Designing a minibinder against a Streptomyces acyl carrier protein

The binder covers a mostly helical surface of this acyl carrier protein, where exposed hydrophobic side chains lie beside polar and acidic residues. It is a three-helix minibinder of 78 residues. All structures here are models, and every statement about binding is a prediction drawn from the modeled interface rather than a measurement.

Target sequence: MERQELVLIIEKALSEVLERPVSGLTEETALFDELQLTSLAVLGMLMSVEEATGISVDPEGLDIDDLRTLGSFADYVEAAIREEEIHKEEGTS

Starting binder: SLLELLFEEFERIVDEGGSRRKRRRKRRALRRAQEAFREEWREYREARRGGDLRRAREILLEFRLDLEEAVEALERIR

Predicted starting complex, target first:
Amino acid sequence: MERQELVLIIEKALSEVLERPVSGLTEETALFDELQLTSLAVLGMLMSVEEATGISVDPEGLDIDDLRTLGSFADYVEAAIREEEIHKEEGTS
Amino acid sequence: SLLELLFEEFERIVDEGGSRRKRRRKRRALRRAQEAFREEWREYREARRGGDLRRAREILLEFRLDLEEAVEALERIR
Repeated sequence: MERQELVLIIEKALSEVLERPVSGLTEETALFDELQLTSLAVLGMLMSVEEATGISVDPEGLDIDDLRTLGSFADYVEAAIREEEIHKEEGTS
Repeated sequence: SLLELLFEEFERIVDEGGSRRKRRRKRRALRRAQEAFREEWREYREARRGGDLRRAREILLEFRLDLEEAVEALERIR
């Protein structure tokens, strides 16, 4: 999955949980300070990303540093996708 | 962890309660909810560690609904 596609998925998830359109975001956009994201909304955002990607993203490993910006959250999701792709390749004949 | 971030948000709701009596009632309700949330989170972790992703997803959905209900309940305490 390309980074650009993931960023668009995250933007859509943010718009859904914030219940307003968000666009023109950059990887440096601060999720809490600029978008006023709440901790409960983070859970909804993660679940929306899981639905869009089909990858189970574990919220337990998610820290405040992973949520500082759009880019840091995208890094966290990419790591989860990469782990899932590795398991599928190892488990497939 | 996300659970810790969620609990910090709930503490802010309690602190916005105003009177000392109101804050005590909110804190008591919060502590009971936190105990239930920690148990649900433990069940989620066990299901995920055991590879039962269907059960893990079901628990997470219920957990999200319970969190939303708890926020509303805390805000209704007068």

Each candidate edits the binder in the running best, initially the starting design, and is compared with it.

1. What follows from L5S in helix 1 and W41H in helix 2? Prediction: Computed binding goes down. Binder L5 lies against target I64 and forms a backbone hydrogen bond to S39, while binder W41 covers target P59 and E60. The candidate cannot be placed reliably. Both new side chains are smaller and more polar, so lost hydrophobic contact is a likely cause.

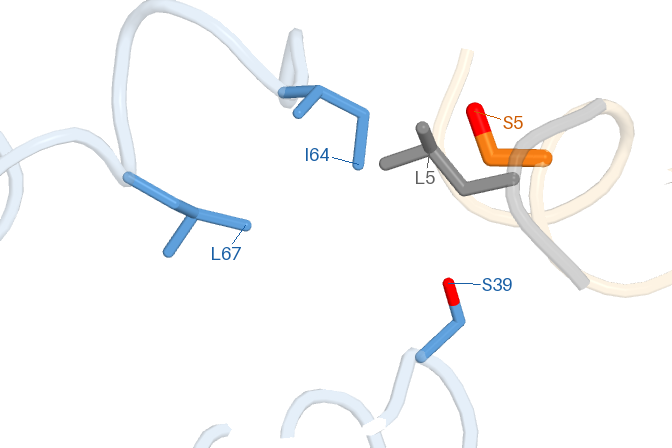
L5S near target S39, I64 and L67, with the old side chain gray, the new one orange and target residues blue. The close-ups each come from a single predicted structure, whose polar contacts are dashed; some don't hold up in repeat predictions, and the text doesn't count them.

2. How does the binder fare with L2E in helix 1 and R64D in helix 3? Prediction: Predicted affinity is far lower. Binder L2 rests against target V42 and L43, and binder R64 stretches along target L43, G44 and M47. No dependable pose emerges. Either acid could be costly against this nonpolar patch.

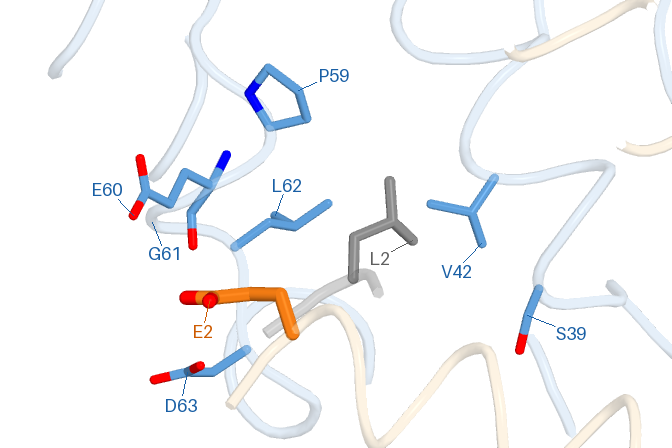
L2E overlaid on the earlier design's pose, near target S39, V42, P59 and L62.

3. What does R48E in helix 2 do? Prediction: The candidate ranks far worse. Binder R48 hydrogen-bonds to target S56, including its backbone, and forms a salt bridge with D58. Glutamate cannot donate those bonds and would repel D58, which probably explains why the model finds no convincing placement.

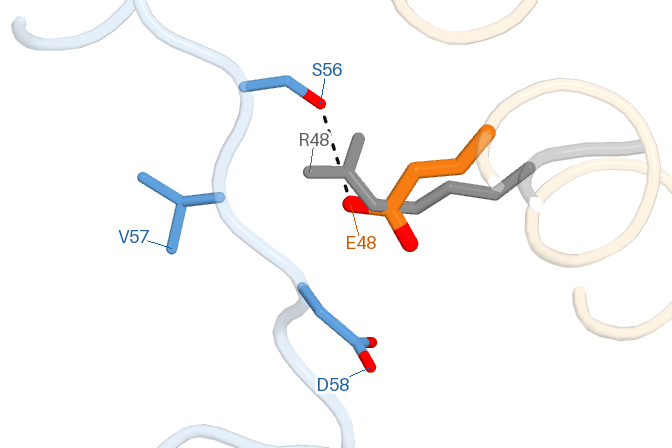
R48E beside target S56, V57 and D58.

4. What comes of L2F and L6I, both in helix 1? Prediction: Computed binding goes up, and the pair enters the running best. Binder F2 keeps leucine's contacts with target V42 and L43 and reaches P59, though the backbone hydrogen bond to target L62 is lost. Binder I6 only grazes target S39, whereas L6 meets S39 and L40. Binder Y44 also gains a hydrogen bond to target D58. The ring's wider reach may drive the gain, but neither edit is tested alone.

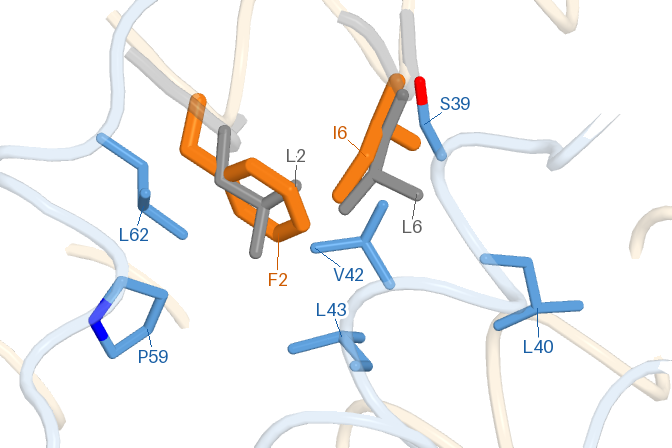
L2F and L6I among target S39, L40, V42, L43 and P59.

5. What about E9N in helix 1 together with R64D in helix 3? Prediction: The pair is predicted to impair binding severely. Binder E9 touches target T38 and hydrogen-bonds to S39, while binder R64 lies along target L43 and G44. The new pose is uncertain. R64D appears in candidate 2 as well, which casts suspicion on aspartate here, although the shorter asparagine may also contribute.

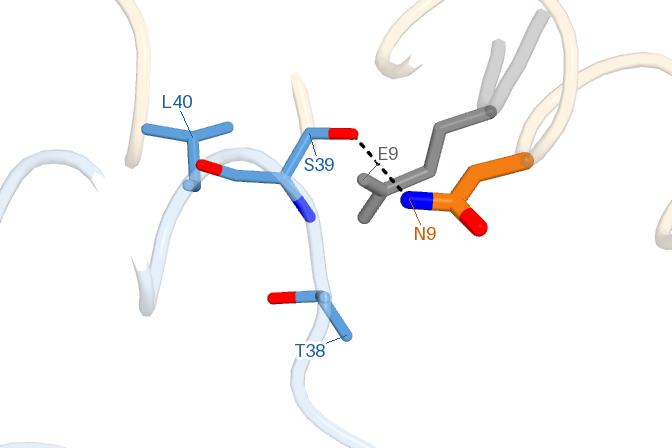
E9N next to target T38, S39 and L40.

6. How does L60F in helix 3 compare? Prediction: Predicted affinity is lower. Binder L60 sits against target M47 and P59, and with phenylalanine the binder has no reliable placement. Both residues are hydrophobic, so the rigid ring's size or shape is the likely problem.

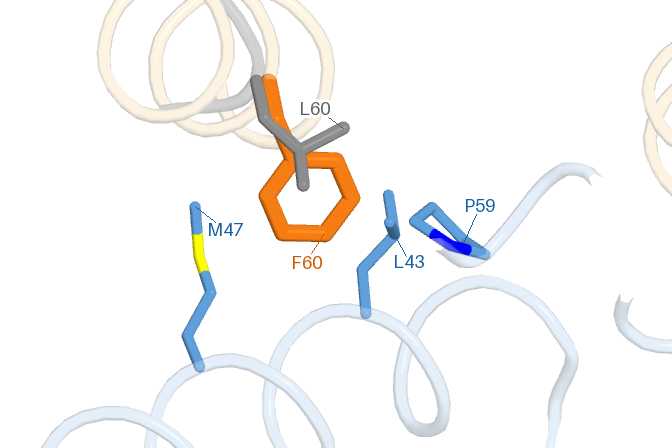
L60F overlaid on the earlier design's pose, near target L43, M47 and P59.

7. What happens with R45M in helix 2 and R64Y in helix 3? Prediction: The candidate ranks worse. Binder M45 still touches target E60 but cannot form arginine's salt bridge. At binder position 64, tyrosine meets target L40, G44 and M47, where arginine meets L43 and G44. Losing the charge pair may outweigh anything the ring adds.

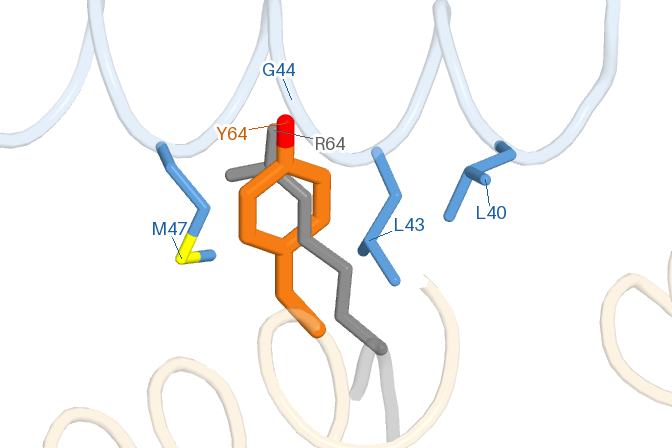
R64Y facing target L40, L43, G44 and M47.

8. And if R64Y is paired with A33R in helix 2? Prediction: These edits are predicted to boost binding, and both are carried forward. Binder Y64 again spreads over target L40, G44 and M47, while binder position 33 has no lasting contact before or after. Binder F2 also gains target S39. The gain survives the loss of binder Y44's hydrogen bond to target D58, binder R57's salt bridge to target E50 and binder L60's contact with target P59. Tyrosine on the hydrophobic patch is the likelier contributor, which points to R45M as the liability in candidate 7.

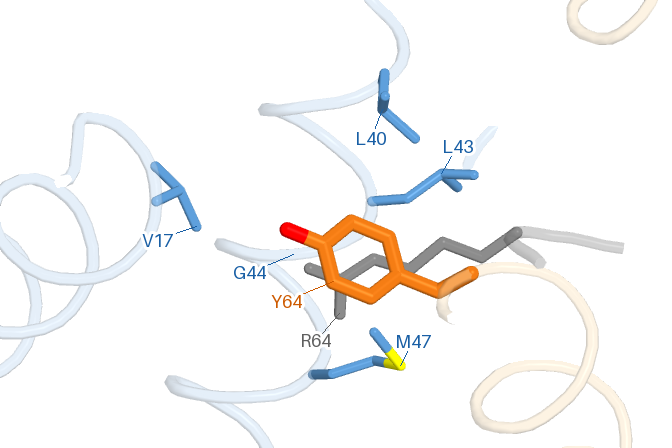
R64Y with target V17, L40, L43, G44 and M47.

9. What is the effect of L60M in helix 3? Prediction: Predicted affinity is higher, making this the running best. Binder M60 touches target L43 and M47, as leucine now does, and binder Y64 picks up target L43. Flexible methionine probably adapts to this space better than either branched leucine or bulky phenylalanine.

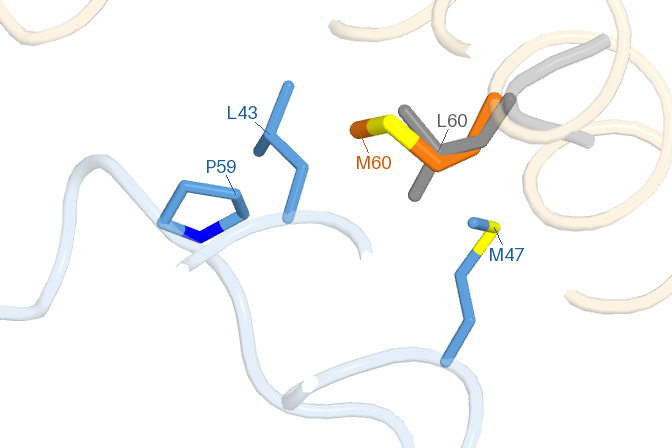
L60M near target L43, M47 and P59.

10. What do F7L in helix 1 and R55E in helix 3 bring? Prediction: Computed binding is about the same, and neither edit is kept. Neither position consistently touches the target before or after, which may be why even a charge reversal passes unnoticed.

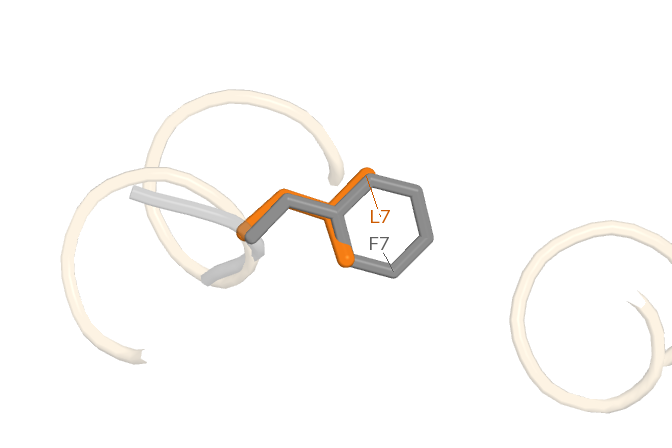
F7L, with no target residue close enough to draw.

11. How do E62A and E68Q in helix 3 fare? Prediction: The candidate ranks about level, so the running best stands. Binder position 62 stays out of the interface, and position 68 only brushes target L40 with either side chain. Binder E9 trades a hydrogen bond and close contact with target S39 for a hydrogen bond to T38, with no evident net effect.

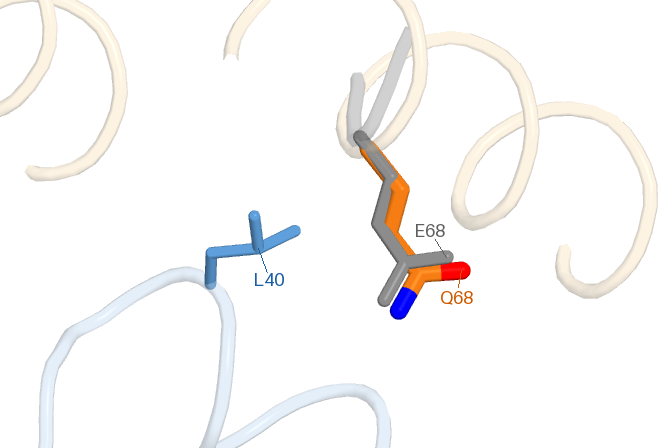
E68Q near target L40.

12. What results from E9Y in helix 1 and L67A in helix 3? Prediction: The pair is predicted to improve binding and joins the running best. Binder Y9 gives up glutamate's hydrogen bonds to target S39 and lies against T38 and L40. Binder A67 keeps leucine's contact with target L40. Binder L5 gains a backbone hydrogen bond to target S39, binder I6 reaches target L40, and binder W41 reaches target L43. A larger residue and a smaller one may together fit more closely around target L40, though their shares cannot be separated.

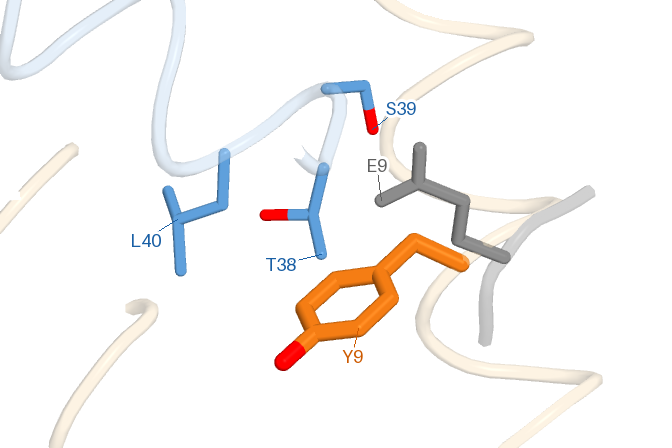
E9Y beside target T38, S39 and L40.

13. Where do F2N and Y9W in helix 1 lead? Prediction: Computed binding goes down sharply. Binder F2 contacts target S39, V42, L43 and P59 and forms a backbone hydrogen bond to E60, but N2 retains only P59. Binder W9 keeps tyrosine's partners, target T38 and L40. Binder I6 loses target L40, while binder Y44 and M60 regain target D58 and P59, respectively. Lost hydrophobic coverage at position 2 is the likeliest explanation.

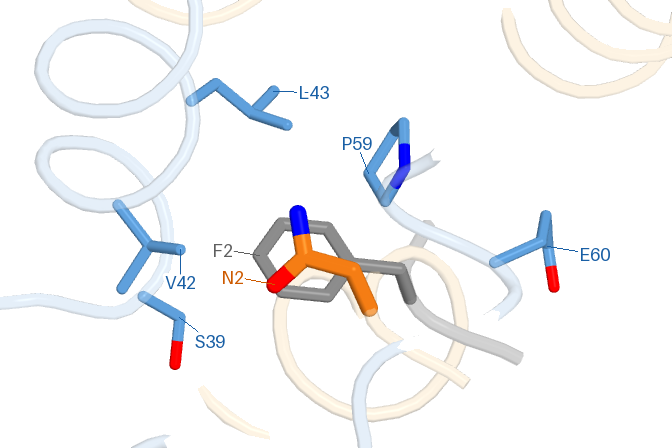
F2N among target S39, V42, L43, P59 and E60.

14. What about F2M in helix 1 with Y64H in helix 3? Prediction: Predicted affinity is much lower. Binder M2 touches the same target patch as phenylalanine but lacks the backbone hydrogen bond to E60. Binder H64 keeps tyrosine's partners and adds target L43 and a hydrogen bond to the backbone of L40, while binder I6 loses target L40. These contacts do not readily explain so large a drop.

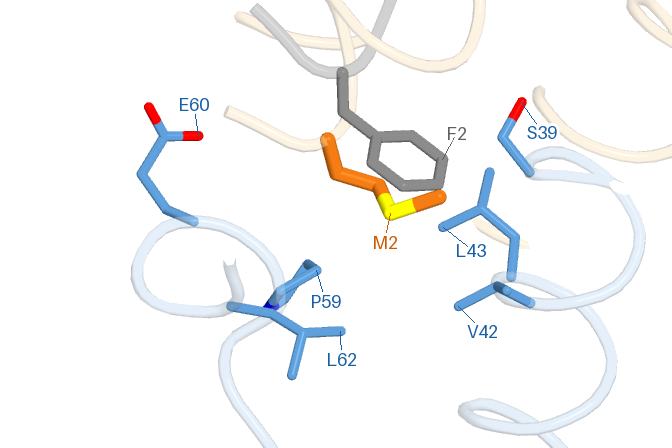
F2M near target S39, V42, L43, P59 and E60.

15. What do R57K and Y64F in helix 3 do? Prediction: They are predicted to diminish binding. In the running best, binder R57 forms salt bridges with target E50 and E51 and hydrogen-bonds to the backbone of M47, whereas K57 just skims E50. Binder F64 keeps tyrosine's contacts and adds target L43. The loss probably lies at position 57, where lysine has the charge but lacks arginine's reach and branched hydrogen-bonding tip.

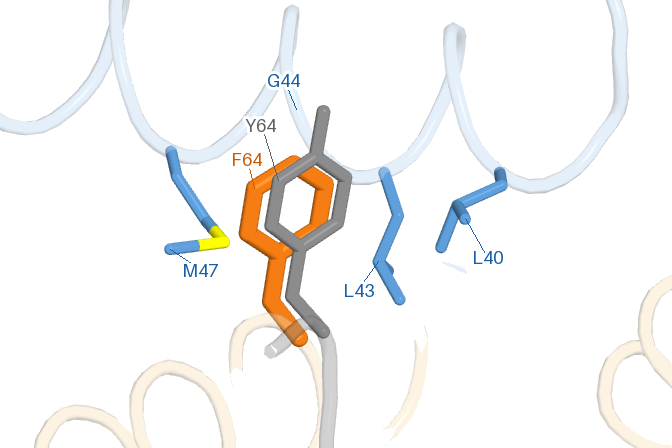
Y64F facing target L40, L43, G44 and M47.

16. How does G50R in helix 2 compare? Prediction: Predicted affinity is essentially unchanged, and the edit is left out. Neither residue makes a persistent contact with the target, so the added charge apparently finds no partner.

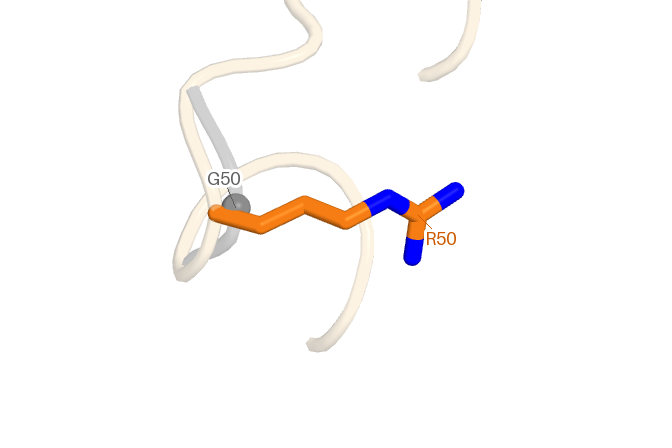
G50R, with no target residue within drawing distance.

17. What comes of E16R in helix 1? Prediction: The candidate ranks about the same and is not adopted. Binder position 16 remains outside the interface with either charge, consistent with the lack of effect.

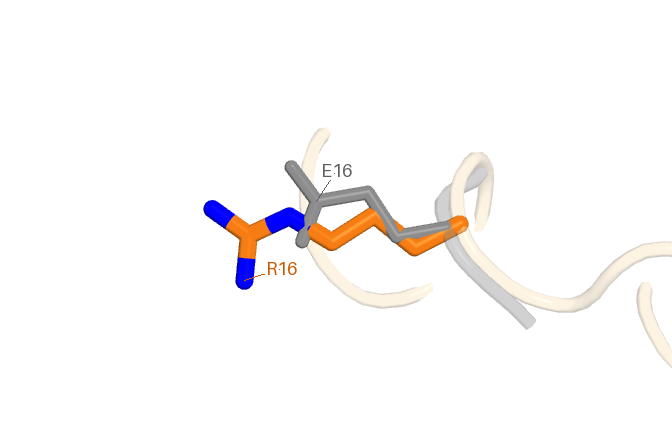
E16R, with no target residue near enough to show.

18. What happens with I6F in helix 1 and R57V in helix 3? Prediction: Computed binding goes down steeply. Binder I6 nestles against target S39, L40 and L43, and binder R57 engages target M47, E50 and E51. The candidate has no trustworthy pose. Valine cannot form salt bridges and phenylalanine may crowd its site, so either could be responsible.

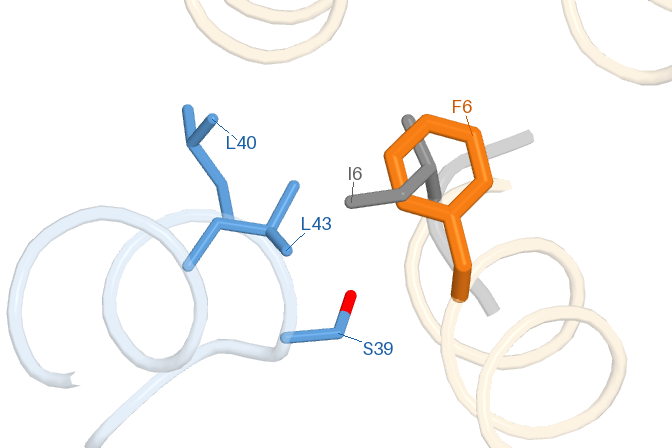
I6F beside target S39, L40 and L43.

The best design overall is candidate 12, carrying L2F, L6I, E9Y, A33R, L60M, R64Y and L67A. It ranks far better than the start in predicted binding, and its interface is modeled with confidence.

Final binder: SFLELIFEYFERIVDEGGSRRKRRRKRRALRRRQEAFREEWREYREARRGGDLRRAREIMLEFYLDAEEAVEALERIR

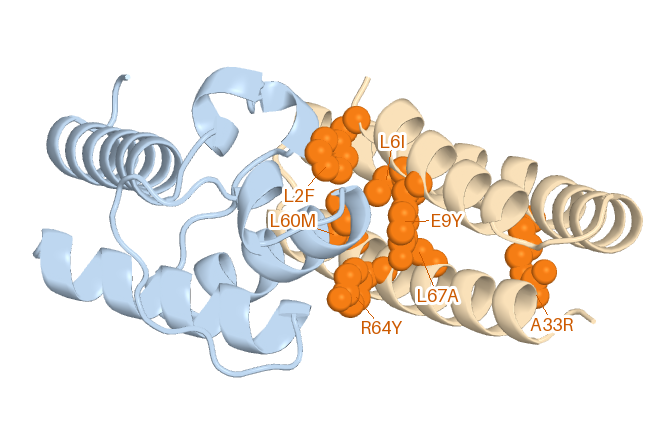
The final complex, with the target pale blue, the binder pale orange and side chains that differ from the start as orange spheres.

The predictions favor a binder that covers target L40, V42, L43, M47 and P59 with well-fitted hydrophobic side chains. In the binder, that means aromatics at positions 2, 9, 41 and 64, flexible methionine at 60, aliphatic residues at 5 and 6, and room for alanine at 67. Many of these preferences come from paired edits and remain inferences. Around this patch, the predictions favor binder arginines: R48 for target S56 and D58, R45 for target E60, and R57 for target E50 and E51.

The changes they disfavor are an acid at binder position 48, phenylalanine at 60 and, less certainly, replacing R45 or R57 or putting smaller or polar residues in place of the contacting aromatics. Edits away from the interface generally leave predicted binding about where it was.